Side-chain swaps in a minibinder against a type I restriction enzyme domain

A histidine projects from one of the target's helices into the binding site, offering a ring that can both pack against nonpolar side chains and form hydrogen bonds. The target is a type I restriction enzyme R protein N-terminal domain-containing protein from the Terrabacteria group, and its partner is a 92-residue minibinder. All structures and outcomes here are computed predictions, untested by experiment.

Target sequence: MYYADMAVHGKDKHLQLLVEVKNKRSASKIWAAKMRRNMYAHGLLPEAPFFLLALPDKFYLWKDIGLSTDLIEPDYEINPEPFLKPYYPKAYTPNYEISSEGFELIVSAWLHQILTIPSVDLLPPNMDWLVSSGLFDAIHHGHLKLEELV

Starting binder: SRRRRDDPFAGAFASGELSVDVDALLEAQKRQRAAFGGDEAGFLRSKEEMLDRLFERLEAIRRSGRVPTEEEKREELERALEEVLRERAAAQ

Predicted structure:
């Protein structure tokens, strides 16, 4: 039985974001939509305003989908490589095979960094999607929880 | 001039400035797994706390007006790790 890999509660203590991490490259929007649907159909997921599927070459973000098990394409498709690259080894190449455990650590470390930034003015342009989606305001100064596997 | 406009990091996110190399994070995680044994809940909570302390402290260095060095990042990671491991031992 799985919950999402990570959850972020906002400063108001409400659950705002669920994150699932998959070490899979070149996944399409339709693959991502099926993955999300299968998780909600077969998992024990709480309701959250945002759901993020984090892949090494793509972040897929849904907003305001409740607990729907419909096939719904992501609202946002983001290239995460520019802002995740600093966490990779210096000898990293495009075909570097990071472990699933390592990639989950990178995503969790990046999220912790976002939660600690003192102001939105420090976000670079490659993270403008955090602002335009409303995600930054939802999670800023919040707390990240790592979900237990049963 | 205003002091906030002299902040060298104003208007820019320096994601690489506070990043910690994944190999260092994986090594810290291995040490936590060894210390927690099969206590998965304790391990996960310890990892959360270690990362919280690490990034809060790296941000404090940045807020003081400078970029943490790679050596300081390693030192802060080790400090946060040792603290959570010590707290585990004290709670046993």

The binder meets the target through an N-terminal loop and two helices, with helix 2 lying against that histidine, His112. Each variant makes one swap in the working design, meaning the best binder so far, and is compared with it.

1. What happens to binding if we go with D52R? Result: predicted binding gets much weaker. Asp52, in binder helix 2, hydrogen-bonds to target His112. Arginine is longer, positive and unable to accept that bond. The binder adopts a different pose, in which Arg52 only grazes target Met1, and the starting design stays in place.

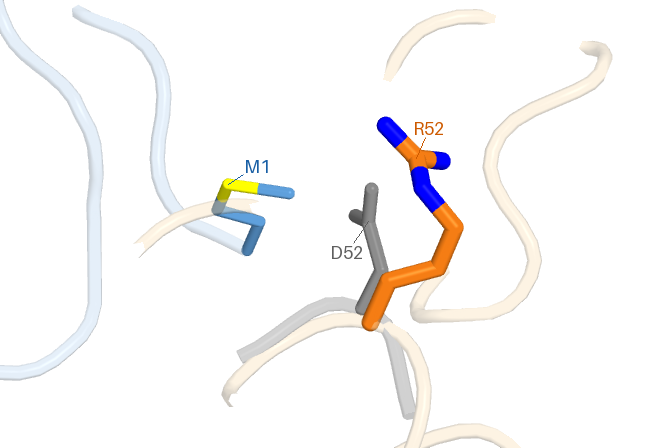
D52R near target Met1, binders superimposed, with the old side chain gray, the new one orange and the target blue. These views use one predicted model apiece and draw its polar contacts as dashes; the text goes by what most predictions agree on, which may be fewer bonds.

2. Can E48F be regarded as beneficial for engaging the target? Result: no, it is predicted to be highly detrimental. Glu48 in helix 2 rests against target Lys145 and Leu146, forming a salt bridge with the lysine and a hydrogen bond to the leucine's backbone. Phenylalanine can supply neither polar link, which may explain why the variant has no reliable placement. Glu48 stays.

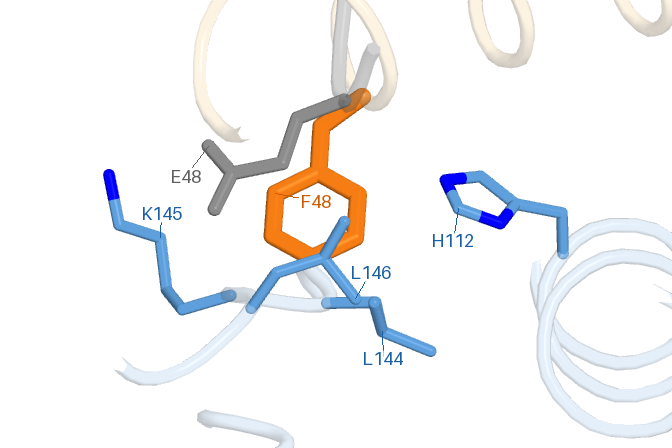
E48F, binders superimposed, with target His112, Leu144, Lys145 and Leu146.

3. Does F55I improve, impair or maintain binding? Result: it is expected to impair binding severely. The ring of Phe55, in helix 2, lies over target Ala109, His112 and Gln113. With isoleucine, no convincing pose emerges. Being hydrophobic seems insufficient here, perhaps because a short, branched side chain cannot cover the same surface. The swap is dropped.

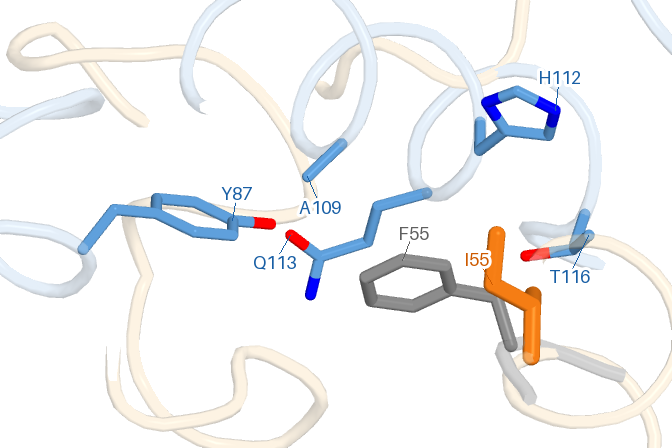
F55I, binders superimposed, with target Tyr87, Ala109, His112, Gln113 and Thr116.

4. What happens to binding with R33P? Result: modelled binding weakens sharply. Arg33 in helix 1 forms a salt bridge with target Glu101. Proline removes the charge and also lacks the backbone NH that a helix needs. Either change could account for the variant's uncertain placement, and Arg33 is retained.

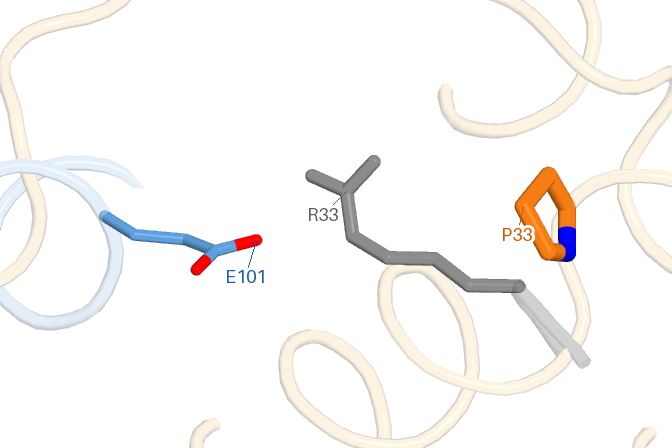
R33P, binders superimposed, with target Glu101.

5. Is F13Y beneficial for engaging the target? Result: yes, it is predicted to be beneficial. Phe13, in the binder's loop, contacts target Gln113, Ile114, Ile117, Pro124 and Met127. Tyr13 sits against Ile117 and Leu122, and its backbone hydrogen-bonds to that of Leu122. This bond does not use the added hydroxyl, so the gain may come from the loop settling differently around a more polar ring. F13Y joins the working design.

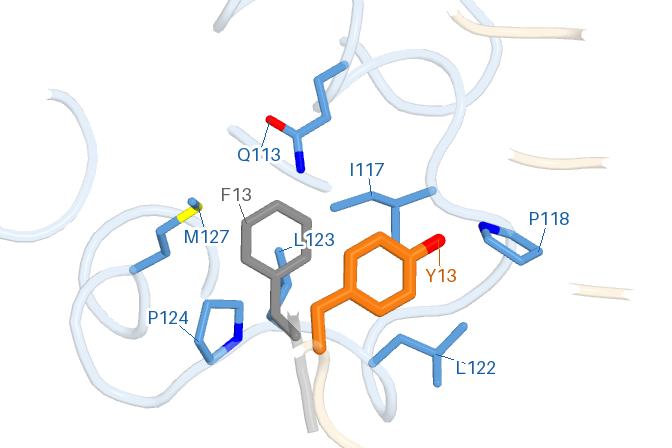
F13Y among target residues including Gln113, Ile117, Leu122, Pro124 and Met127.

6. Is D21S expected to improve, impair or maintain binding? Result: it likely maintains binding. Asp21 in the loop only brushes target Tyr87, Tyr88 and Pro89, and serine keeps a faint contact with Tyr87. In this design the change of size and charge appears to matter little. The working design keeps Asp21.

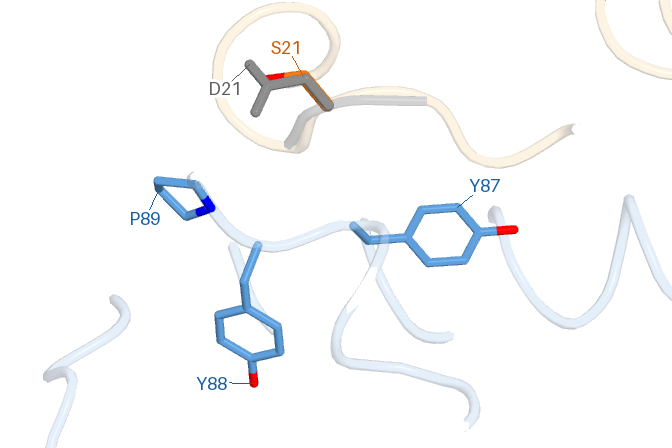
D21S beside target Tyr87, Tyr88 and Pro89.

7. What happens to binding if we choose I61R? Result: predicted binding gets far weaker. Neither isoleucine nor arginine at this helix 2 position makes lasting contact with the target, yet the pose changes. Direct contacts do not explain the loss, though Ile61 may support the binder's own fold in a way a charged residue cannot. Ile61 stays.

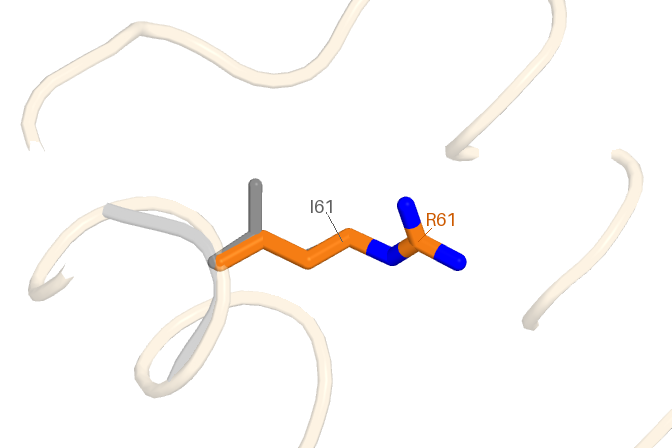
I61R, binders superimposed, with no target residue near enough to draw.

8. Can L18Q be counted as beneficial? Result: no, it is computed to be strongly detrimental. Leu18 in the loop nestles against target Gln113, whereas glutamine hardly reaches it. Binder Tyr13 also loses its backbone bond to target Leu122, and binder Val22 its packing against target Tyr87. The nonpolar leucine probably helps seat this whole stretch, and it is kept.

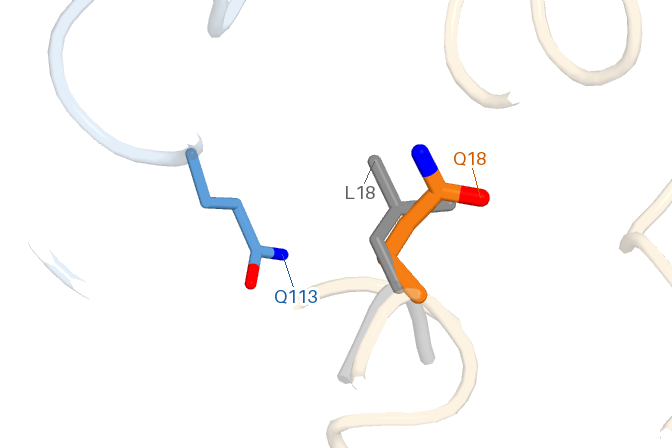
L18Q beside target Gln113.

9. Does F9L improve, impair or maintain binding? Result: it is expected to improve binding. Phe9 in the loop leans on target Pro125, while Leu9 has no persistent target contact. Losing a contact does not itself explain a gain; possibly the smaller side chain lets the rest of the loop fit better. F9L is carried forward alongside F13Y.

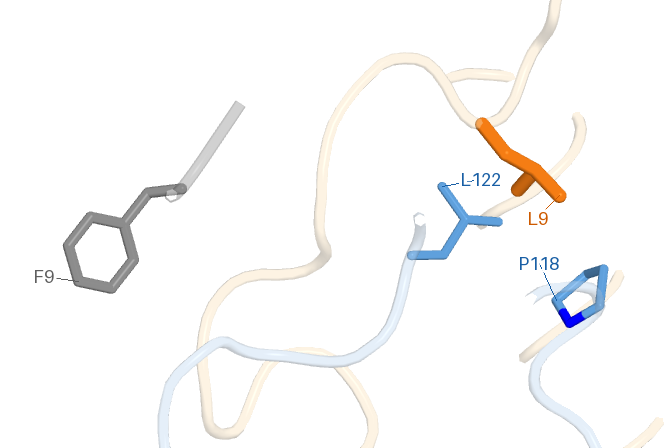
F9L, binders superimposed, with target Pro118 and Leu122.

10. What happens if D52R is made in this updated design? Result: predicted binding again gets much weaker. The hydrogen bond from binder Asp52 to target His112 disappears, the pose changes, and arginine finds no steady partner on the target. The same outcome in both backgrounds suggests that the short, acidic side chain suits this spot. Asp52 stays.

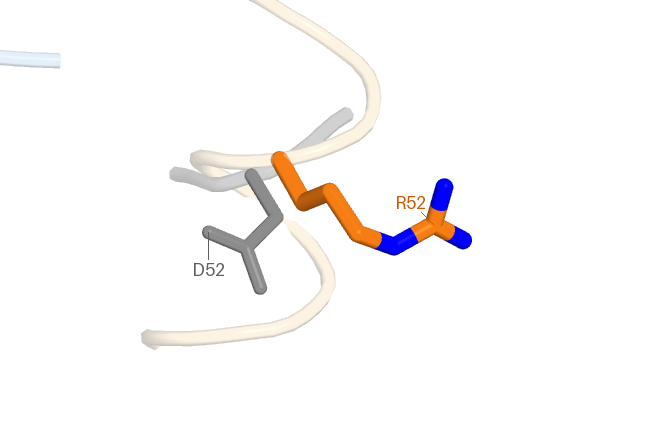
D52R, binders superimposed, with no target residue within drawing range.

11. Does E40R benefit engagement of the target? Result: no, it is predicted to be inconsequential. Glu40 in helix 2 has no regular target partner, while arginine forms a salt bridge with target Glu147. In the binder's loop, Tyr13 and Leu18 gain interactions with target Gln113, and Ala14 with target Pro124. However, hydrogen bonds vanish from binder Tyr13 to target Leu122 and from binder Ser15 to target Pro82 and Asn126. Gains and losses may cancel, and the swap is not adopted.

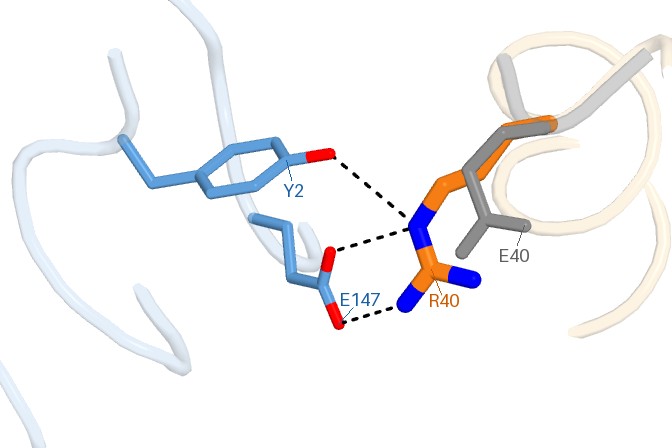
E40R with target Tyr2 and Glu147.

12. With Leu9 now present, does D21S improve, impair or maintain binding? Result: it is expected to impair binding. As before, light contacts with target Tyr87, Tyr88 and Pro89 shrink to Tyr87 alone. This time binder Ser15 also loses its bond to the backbone of target Pro82, and binder Glu59 its packing against target Thr116. The effect seems indirect and dependent on the rest of the loop. Asp21 remains.

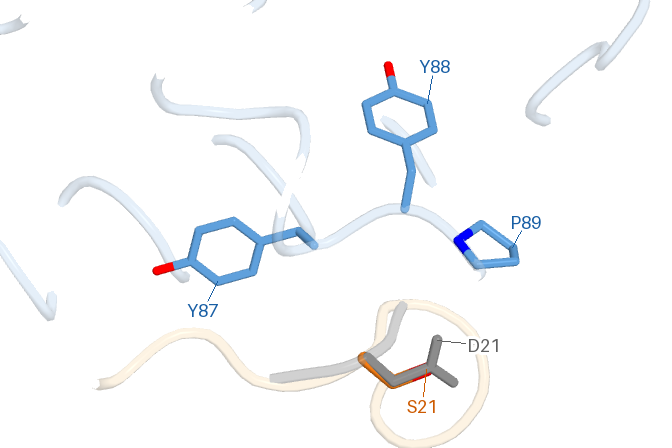
D21S with target Tyr87, Tyr88 and Pro89.

13. What happens to binding if we go with L44F? Result: modelled binding gets weaker. Leu44 in binder helix 2 touches target Leu146 and Glu148; phenylalanine keeps Leu146 but trades Glu148 for Glu147. Farther away, binder Tyr13 loses its hydrogen bond to target Leu122, as does binder Ser15 to target Pro82 and Asn126. The bulkier ring may nudge the binder enough to loosen its loop. Leucine is kept.

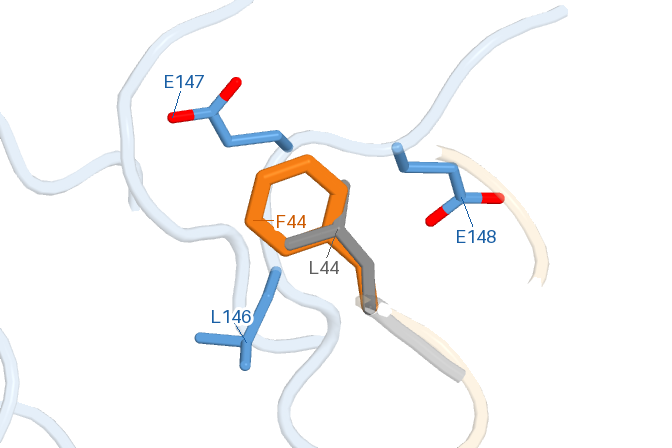
L44F beside target Leu146, Glu147 and Glu148.

14. Can E48R be regarded as beneficial? Result: no, it is predicted to be very detrimental. The swap puts a positive charge where Glu48 pairs with target Lys145 and bonds to the backbone of Leu146. The binder moves to another pose, with Arg48 against the target's own Leu44. Together with E48F, this suggests that the carboxylate is what matters, and Glu48 stays.

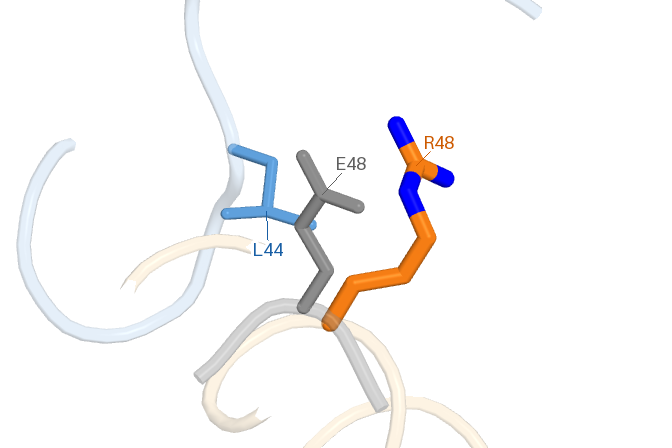
E48R, binders superimposed, with target Leu44.

15. Is R45P expected to improve, impair or maintain binding? Result: it likely impairs binding greatly. Arg45 in helix 2 hydrogen-bonds to the backbone of target Leu146, although it lies near the similarly charged target Lys145. The proline variant cannot be placed with confidence. The lost bond, a distorted helix or both could be responsible, and the swap is dropped.

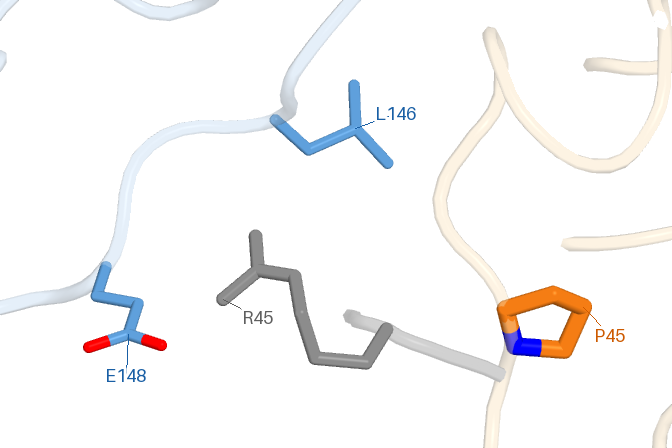
R45P, binders superimposed, with target Leu146 and Glu148.

16. What happens to binding with R45A? Result: predicted binding gets weaker. Alanine suits a helix and removes the like charge near target Lys145, but it makes no sustained target contact. Arginine's bond to target Leu146 therefore seems to outweigh any repulsion, and the larger loss with proline plausibly reflects added harm to the helix. Arg45 stays.

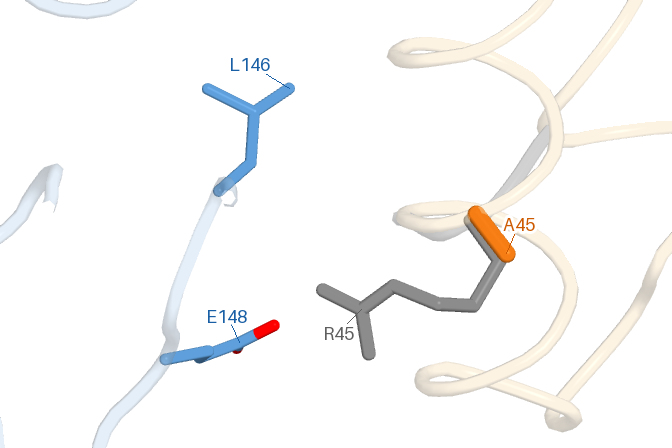
R45A with target Leu146 and Glu148.

17. Is K47Y beneficial for engaging the target? Result: no, it is computed to be highly detrimental. Lys47 in helix 2 lies against target Leu146, presumably using the flexible hydrocarbon part of its side chain. With tyrosine, no dependable pose is found, perhaps because a broad, rigid ring fits that space poorly. Lys47 is retained.

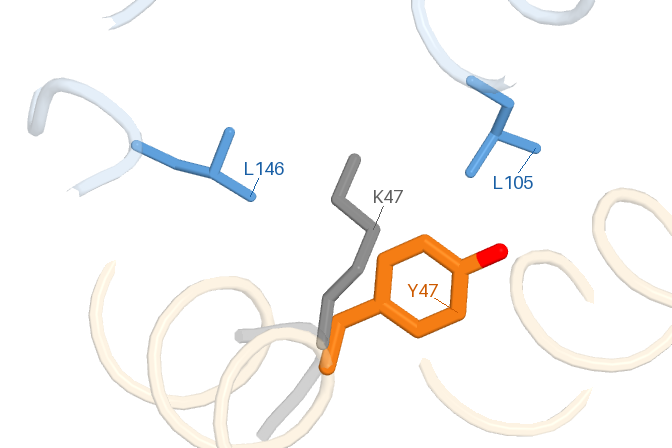
K47Y, binders superimposed, with target Leu105 and Leu146.

The best design overall carries F13Y and F9L. It is predicted to bind far better than the starting design, and its interface is modelled with confidence.

Final binder: SRRRRDDPLAGAYASGELSVDVDALLEAQKRQRAAFGGDEAGFLRSKEEMLDRLFERLEAIRRSGRVPTEEEKREELERALEEVLRERAAAQ

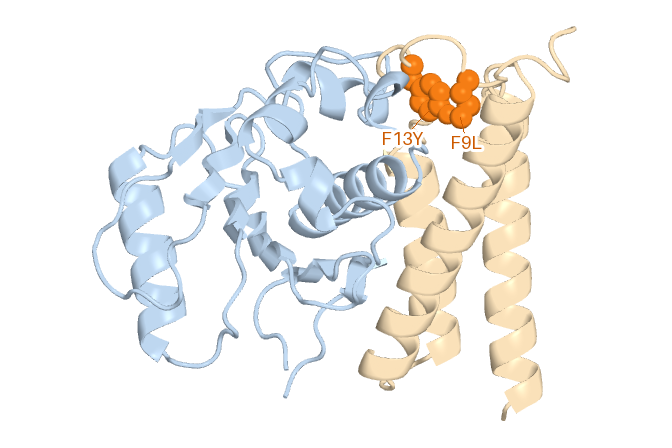
The whole final complex, with the target pale blue, the binder pale orange and the side chains changed by F9L and F13Y as orange spheres.

The predictions favor a binder whose helix 2 meets both the target's His112 helix and its Lys145–Leu146 strand. This calls for acidic side chains at binder positions 48 and 52, an aromatic ring at 55 and a long hydrogen-bond donor at 45, with leucine at 44 and lysine at 47 beside target Leu146. On helix 1, Arg33 pairs with target Glu101. Binder Val22, Leu26 and Gln29 also line the modelled interface, though no swap tests them. In the loop, the preferred residues are leucine at 9 and 18, tyrosine at 13 and aspartate at 21.

The predictions disfavor charge reversal at binder positions 48 and 52, proline at 33 and 45, aromatic bulk at 44, 47 and 48, and polar replacements for Leu18 or Ile61. They also suggest judging a swap across the whole interface, since a new salt bridge may bring no net gain when the loop gives up hydrogen bonds elsewhere.